The part of the target that this binder covers is built mostly from helices, with a loop along one side. Greasy side chains lie close to acidic and basic ones, so a binder here has to satisfy both oil and charge. The target is the lysozyme inhibitor LprI-like N-terminal domain-containing protein from Serratia, and the binder is a nanobody, a single antibody domain that reaches out with three loops, CDR1 to CDR3. Every structure and ranking below is a model's prediction, and no experiment has tested any of them.

Target sequence: MKIKMLAAALVFAATPAFVSAAPAATQDTEQNVLMKYQYSKTYMQCMDKDGGNTPGAAACIEAEFKLWDARLNKAYKESLKFKAAPKAWREAQRNWLKFKDSQCLALVAAPHGSGDALDSASCQLNMTIDRTLQLESNDWPVS

Starting nanobody: QVQLQESGGGLVQAGGSLRLSCAASGNTSGLSVMGWYRQAPGKEREFVAAITRAGNTAYADSVKGRFTISRDNAKNTVYLQMNSLKPEDTAVYYCASLSLAYWGQGTQVTVSS

The two are predicted to dock like this:
Amino acid sequence: MKIKMLAAALVFAATPAFVSAAPAATQDTEQNVLMKYQYSKTYMQCMDKDGGNTPGAAACIEAEFKLWDARLNKAYKESLKFKAAPKAWREAQRNWLKFKDSQCLALVAAPHGSGDALDSASCQLNMTIDRTLQLESNDWPVS
Amino acid sequence: QVQLQESGGGLVQAGGSLRLSCAASGNTSGLSVMGWYRQAPGKEREFVAAITRAGNTAYADSVKGRFTISRDNAKNTVYLQMNSLKPEDTAVYYCASLSLAYWGQGTQVTVSS
Repeated sequence: MKIKMLAAALVFAATPAFVSAAPAATQDTEQNVLMKYQYSKTYMQCMDKDGGNTPGAAACIEAEFKLWDARLNKAYKESLKFKAAPKAWREAQRNWLKFKDSQCLALVAAPHGSGDALDSASCQLNMTIDRTLQLESNDWPVS
Repeated sequence: QVQLQESGGGLVQAGGSLRLSCAASGNTSGLSVMGWYRQAPGKEREFVAAITRAGNTAYADSVKGRFTISRDNAKNTVYLQMNSLKPEDTAVYYCASLSLAYWGQGTQVTVSS
């Protein structure tokens, strides 16, 4: 292709310093990393091996949840060490736990068979992952 | 892991009441949402009721107003009070730990007309 096009399309001009601007790709990559690659390798292997039925999938989800629940509690305790208002942060965590349960409860109200239990369990796991990463990210106004 | 044991099923006349219990044992620290499903002969398993650790509830439309779910967190036990029973409520009732996707063995409820 024309390198001079450079500019032209890409504007090019933009180009060199430019072109890395595939915003959609960048956004997808960040979202994929946060959601797709946050499960442990052990969880992915467990689901590949034993996830073809409800008892197997449930065991995989439980093991991953225990891992992330422990990591969440660690992140939460570390965040309290540096918060100016630790009481407000404790209340926020309590409210988040209640929100998590209520959100995941809504999934079992759907008129589906036994699969709703796996959906609720996955909801619990995924929200725990998201909250853990939120507390670890230093995007909060604490330092 | 978690073991769930249902009890309280049986035979009852239409208009009667039963109370089901589900006792959880084992590593119960992850039990946040618990509930009941039922399966009638020849039908798919359907949702009945669920309750969170904080006490928020959800019910299937077919049982709302007649059934009440409750829990005793200290005993790791969930209850289903079933009033104004109808023959259509005849099924095997399963307790579930929906947070961890565990199921009990089921208890039979039979409502005679």

Residues are numbered sequentially along each chain shown. In the starting model, the binder's Ser32 (CDR1) hydrogen-bonds to the target's Asp101, and Thr52 (CDR2) rests on Asp101 and Leu105. In CDR3, Leu98 and Ala101 lie against Ala117, Ser99 meets Gln124, and Leu100 and Tyr102 meet Glu62. Each variant below changes one or two binder residues in the best design so far. Try to guess each answer before reading on.

What happens if CDR2 and CDR3 change together, with R53Q and S99Y? Arg53 only grazes the target's Asp101, while Ser99 packs against Gln124. The variant ranks far lower than the starting design, which stays the best design so far. The model offers no reliable placement for either new side chain. Tyr is much bulkier than Ser and may not fit, but the pair can't be untangled.

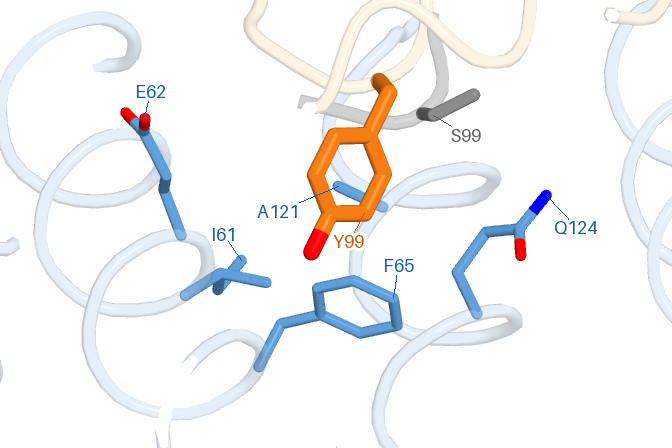
S99Y near the target's Glu62, Phe65 and Gln124, with the old side chain in gray, the new one in orange and target residues in blue. Dashes in these pictures mark polar contacts in a single prediction; the text follows the consensus of the predictions, so the two can differ.

Can the middle of CDR2 take larger side chains, through I51M and T52F? Ile51 has no steady contact with the target, and Thr52 packs on Asp101 and Leu105. Predicted affinity decreases sharply, and the replacements are dropped. No dependable interface emerges. Phe is larger than Thr and has no hydroxyl, either of which could hurt beside Asp101, though I51M may share the blame.

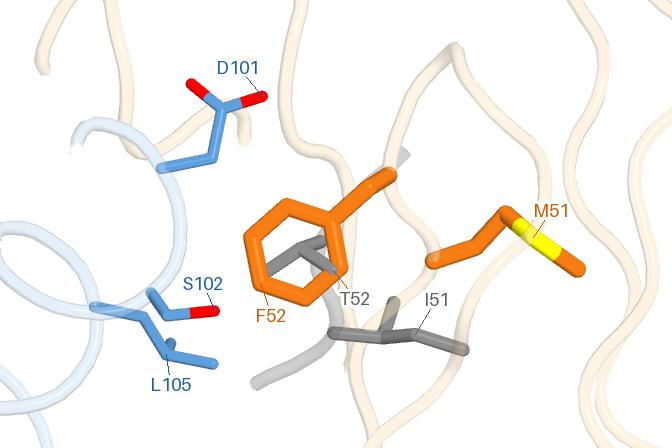
T52F and I51M beside the target's Asp101, Ser102 and Leu105.

Would an aromatic ring that carries a hydroxyl do better in the same place? T52Y tests this alone, replacing the Thr that touches Asp101 and Leu105. It ranks far lower, so Thr52 stays. Again the modelled contacts are too uncertain to read. Since Tyr keeps a hydroxyl, its size is the likelier problem.

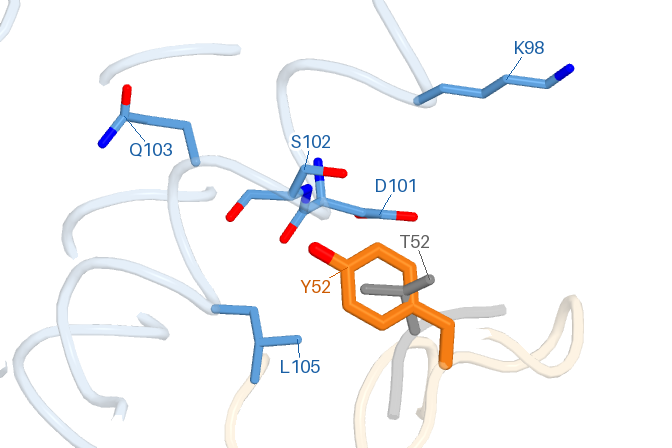
T52Y near the target's Lys98, Asp101 and Leu105.

What if CDR2 gets a shorter polar residue and CDR3 an acidic one, through N56S and S99E? Asn56 hydrogen-bonds to the target's Ser102, and Ser99 packs on Gln124. This variant ranks higher, and both replacements are carried forward. Glu99 now reaches Phe65 as well as Gln124, while Ser56 makes only slight contact with Ser102 and Leu105. Thr52 loses its contact with Leu105, and Leu98 its contact with Ala117. With contacts both won and lost, the model doesn't clearly explain the gain, nor does it say which replacement earns it.

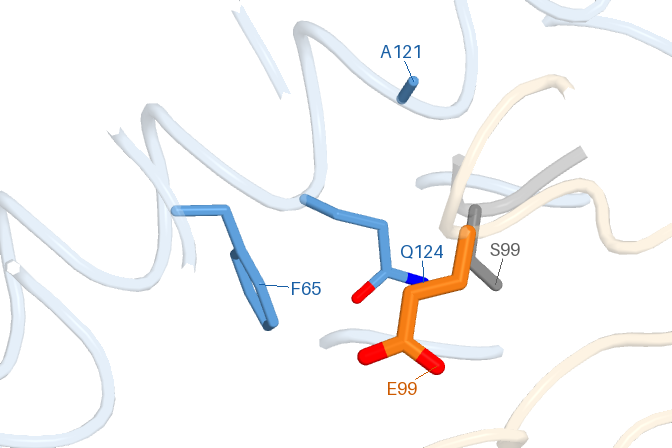
S99E beside the target's Phe65, Ala121 and Gln124.

Could more hydrophobic surface help, with S32L in CDR1 and E99W in CDR3? In the current model Ser32 lightly touches Asp101, and Glu99 packs on Phe65 and Gln124. Predicted affinity drops steeply, so Ser32 and Glu99 remain. The new side chains have no trustworthy position. Both replacements remove polar groups close to charged target residues, which is a plausible cost, but the two are not separated.

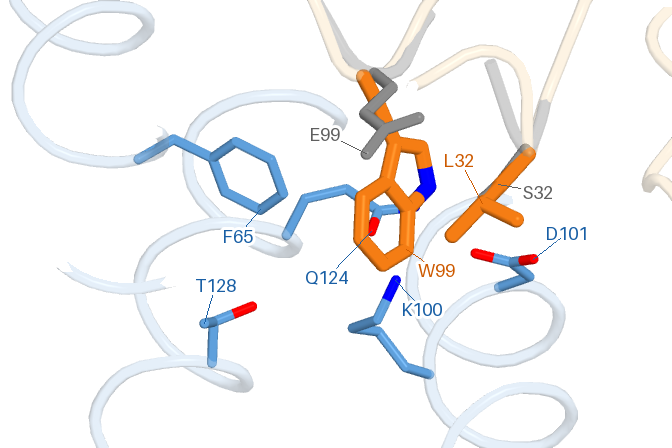
E99W and S32L, laid onto the earlier design's pose, near the target's Phe65, Lys100 and Asp101.

How much can the shape of one greasy side chain matter? L100I swaps Leu, which packs on Glu62, for an isomer of the same size. The variant ranks far higher and becomes the best design so far. Ile100 touches Phe65 as well as Glu62, and Glu99 now forms a salt bridge with Lys100, although Phe47 gives up its contact with Ala109. Ile branches closer to the backbone than Leu does, and that shape may suit this spot better.

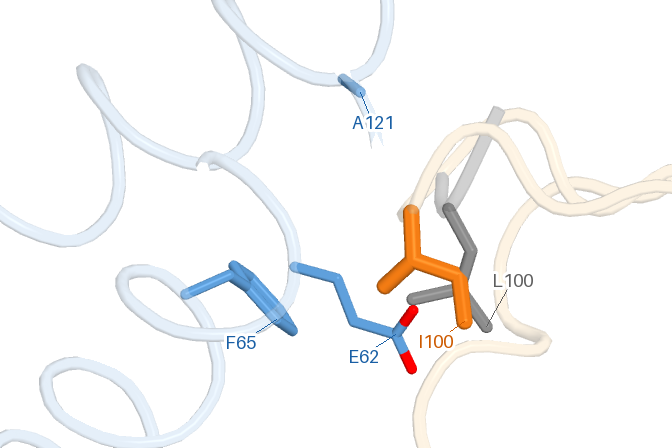
L100I beside the target's Glu62, Phe65 and Ala121.

Does Glu99 need its charge? V33I and E99Q are tried together. Val33, in CDR1, packs on Asp101. Glu99 packs on Phe65 and Gln124 and pairs with Lys100, though it also lies near the like-charged Asp101. The variant ranks lower, and neither replacement is kept. Ile33 adds contacts with Cys104 and Leu105, and Ser32 gains a hydrogen bond to Gln124. However, the neutral Gln99 cannot form a salt bridge with Lys100, which may outweigh those gains. V33I could also contribute.

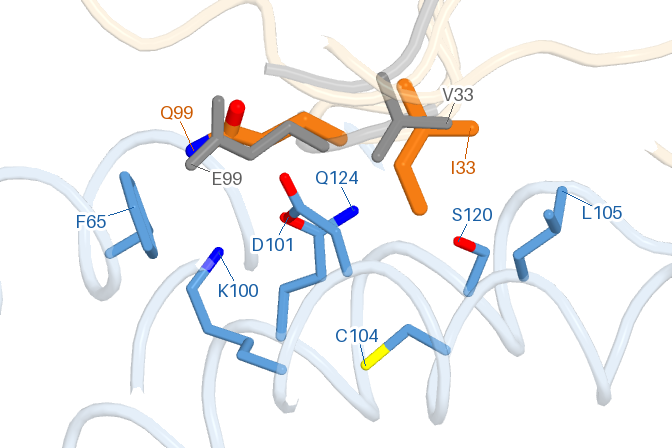
E99Q and V33I near the target's Phe65, Lys100, Asp101 and Leu105.

Can Ser32 be exchanged for another small polar residue? S32N changes it alone; Ser32 hydrogen-bonds to the target's Asp101 at this stage. Predicted affinity decreases by a large margin, and Ser32 stays. Asn32 merely brushes Asp101, and the salt bridge between Glu99 and Lys100 disappears too. Asn is polar but larger than Ser, so compactness may matter here along with polarity.

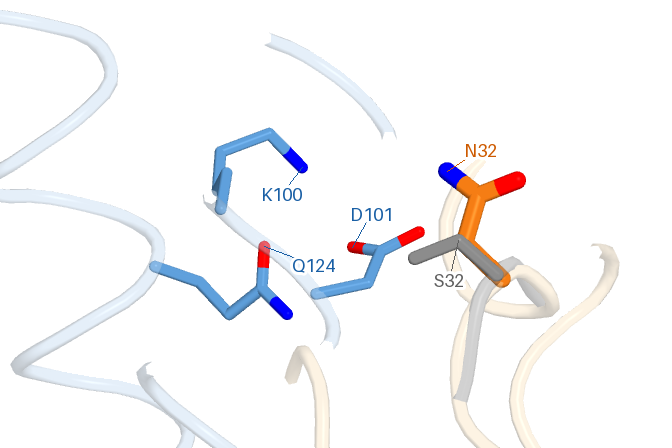
S32N beside the target's Lys100, Asp101 and Gln124.

What about placing new charges on both sides of this acidic and basic patch, with V33R and A54D? Val33 packs on Asp101, and Ala54 packs on Lys98. The variant ranks far lower and is set aside. Arg33 looks busy: it forms a salt bridge with Asp101 and hydrogen bonds with Ser120 and Gln124. Yet it also sits near Lys100, a like charge, and Glu99 loses both its salt bridge to Lys100 and its contact with Phe65. Asp54 hardly meets Lys98. The new contacts may simply cost too much elsewhere.

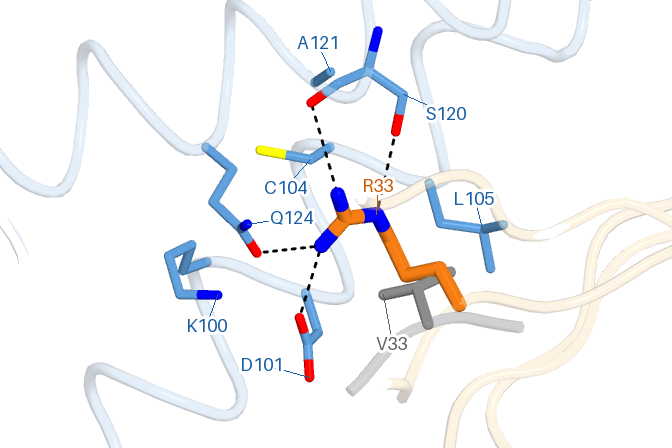
V33R near the target's Lys100, Asp101, Ser120 and Gln124.

Leu98, in CDR3, packs on the target's Ser120, and its backbone hydrogen-bonds to Ser120 and Ala121. Could its side chain be acidic instead, as in L98E? Predicted affinity falls a long way, and Leu98 remains. No interface can be read with confidence. Trading a greasy side chain for a charged one probably disfavors this spot.

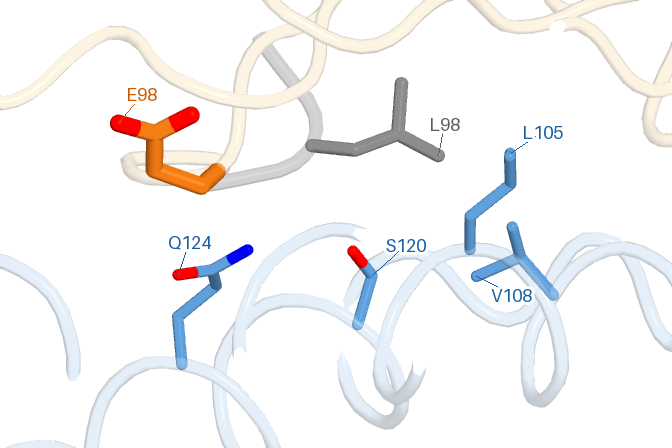
L98E beside the target's Leu105, Val108, Ser120 and Gln124.

Does Thr52 matter for its shape or for its hydroxyl? T52V keeps much the same size but loses the polar group; Thr52 currently packs on Asp101. The variant ranks far lower, leaving Thr in place. Val52 still touches Asp101 and even adds Leu105, so the contact list doesn't show the fault. The missing hydroxyl is a reasonable suspect.

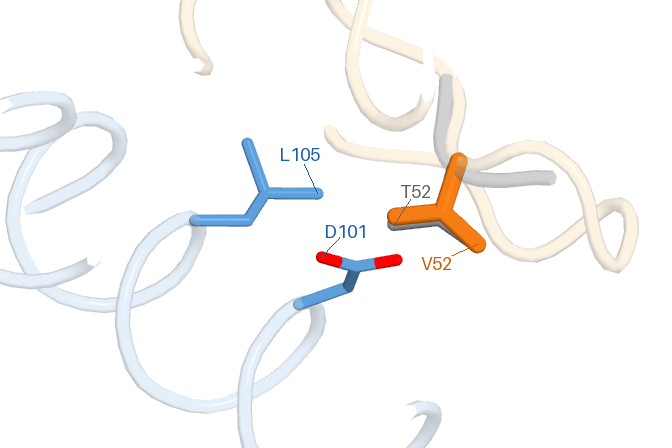
T52V beside the target's Asp101 and Leu105.

Might a polar but uncharged residue work at position 98? S56T and L98Q are combined here. Ser56 barely reaches Ser102 and Leu105, while Leu98 packs on Ser120 and holds Ser120 and Ala121 through its backbone. The pair ranks far lower and is not adopted. Gln98 hydrogen-bonds to Gln124 and to the backbone of Cys104, but the salt bridge from Glu99 to Lys100 is lost, as are Tyr37's hydrogen bond to the backbone of Ala117 and Ala101's contact with Leu118. Polar Gln may be a poor stand-in for greasy Leu, though S56T is changed too.

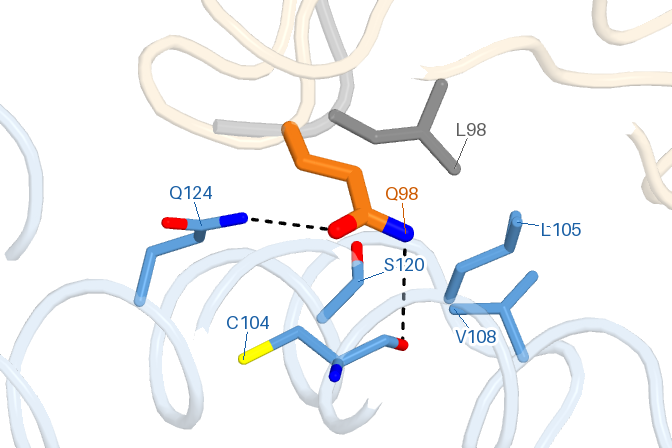
L98Q near the target's Cys104, Ser120 and Gln124.

If polarity is a risk at position 98, does a greasy isomer fare better? T52I and L98I replace Thr52, which packs on Asp101, and Leu98, which packs on Ser120 and bonds through its backbone to Ser120 and Ala121. The variant sinks far down the ranking, and both original residues stay. The model finds no secure pose. Ile52 lacks the hydroxyl of Thr, which may be part of the cost; the effect of L98I alone stays unknown.

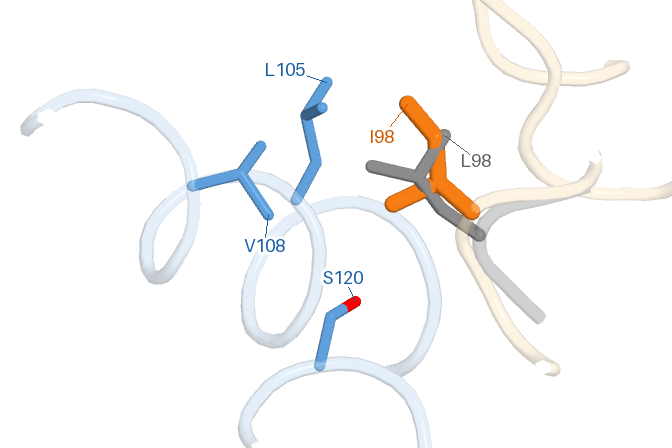
L98I beside the target's Leu105, Val108 and Ser120.

What if CDR2 gains bulk at one position and loses it at another, through A50V and T52G? Ala50 only skims Leu105, and Thr52 packs on Asp101. Predicted affinity decreases greatly, so the best design so far is unchanged. Neither residue has a contact that can be trusted. Gly has no side chain to offer Asp101, a likely handicap, but A50V may also play a part.

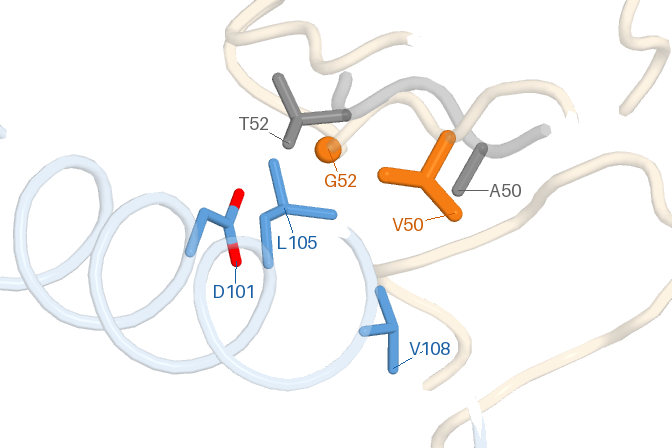
T52G and A50V near the target's Asp101, Leu105 and Val108.

Can a large aromatic residue sit over Lys98 while position 98 of the binder becomes small and polar? A54Y replaces the Ala that packs on the target's Lys98, and L98S replaces the Leu that packs on Ser120 and makes backbone bonds to Ser120 and Ala121. This variant ranks far lower and goes no further. Its interface is not resolved with confidence. Tyr adds much bulk and Ser removes greasy surface; either could be at fault.

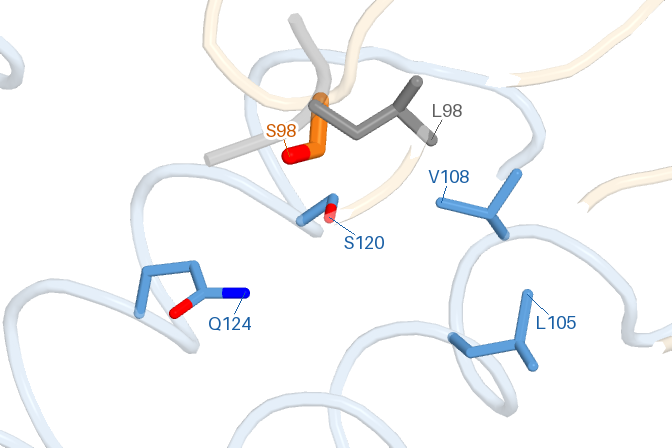
L98S beside the target's Leu105, Val108, Ser120 and Gln124.

How does a greasy residue at position 99 do when Asn is at position 32? S32N and E99I replace Ser32, which hydrogen-bonds to Asp101, and Glu99, which packs on Phe65 and Gln124 and pairs with Lys100 near Asp101. The result ranks far lower, and both replacements are rejected. No firm contacts are predicted. Ile cannot pair with Lys100, but S32N is costly even by itself, so E99I cannot be judged separately.

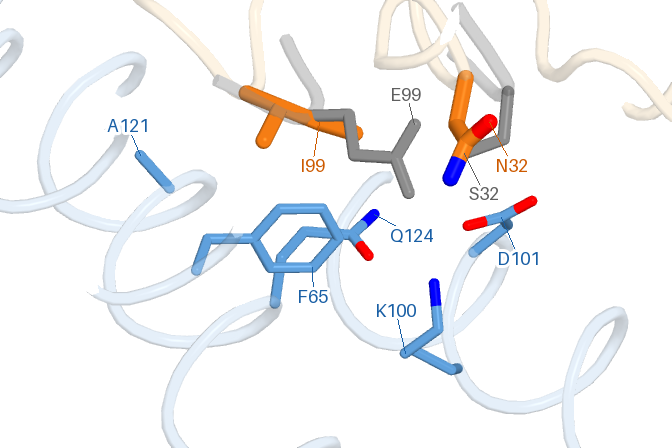
E99I and S32N near the target's Phe65, Lys100, Asp101 and Gln124.

Finally, can CDR3 carry two small hydroxyl-bearing residues, L98S and A101T? Leu98 packs on Ser120 and bonds through its backbone to Ser120 and Ala121; Ala101 packs on Ala117 and Leu118. Predicted affinity decreases strongly, and neither change is kept. The model gives no clear pose. Both replacements put polar groups where greasy ones were, which may weaken the fit, but their shares are unknown.

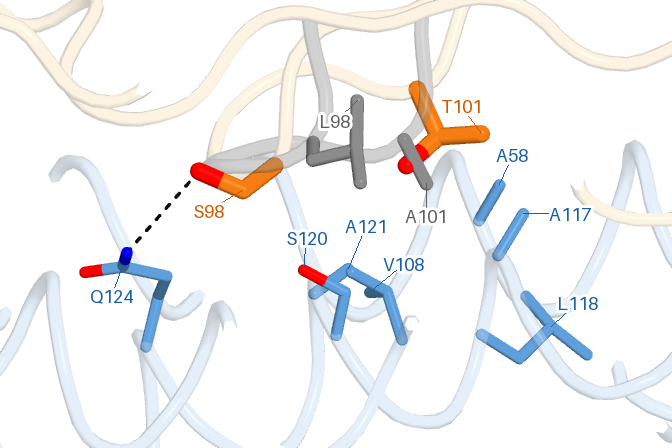
L98S and A101T near the target's Ala117, Leu118, Ser120 and Ala121.

The best design overall is therefore the one that carries N56S, S99E and L100I. It ranks far higher than the starting nanobody, and its modelled interface earns moderate confidence.

Final nanobody: QVQLQESGGGLVQAGGSLRLSCAASGNTSGLSVMGWYRQAPGKEREFVAAITRAGSTAYADSVKGRFTISRDNAKNTVYLQMNSLKPEDTAVYYCASLEIAYWGQGTQVTVSS

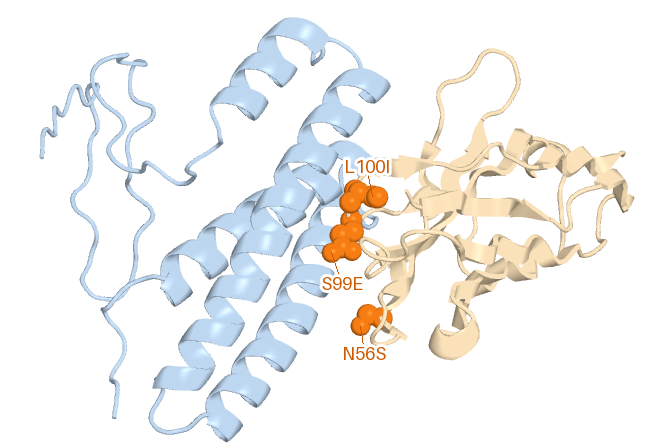
The whole final complex, with the target in pale blue, the binder in pale orange and the side chains that differ from the start as orange spheres.

What does this target want from a binder? The predictions favor a small hydroxyl residue at each of two positions facing Asp101. Ser32 does better than Asn, and Thr52 does better than either bulky Tyr or hydroxyl-free Val. In CDR3 they favor Ile100 over Leu, against Glu62 and Phe65, and that is the clearest single gain. Glu99 looks well suited to Lys100 and Phe65, but every change there came with a partner, so its own value is likely rather than shown. Leu98 should stay greasy: Glu alone is costly there, while Gln, Ser and Ile failed only in company.

Small residues also seem sensible at Ala54, over Lys98, and at Ala101, against Ala117 and Leu118, with the same doubt about paired changes. The benefit of Ser56 is unproven. Above all, the predictions advise against bulk at position 52, against acid at position 98, and against judging a replacement by its new contacts alone: Arg33 and Gln98 both gain bonds in designs that rank far lower.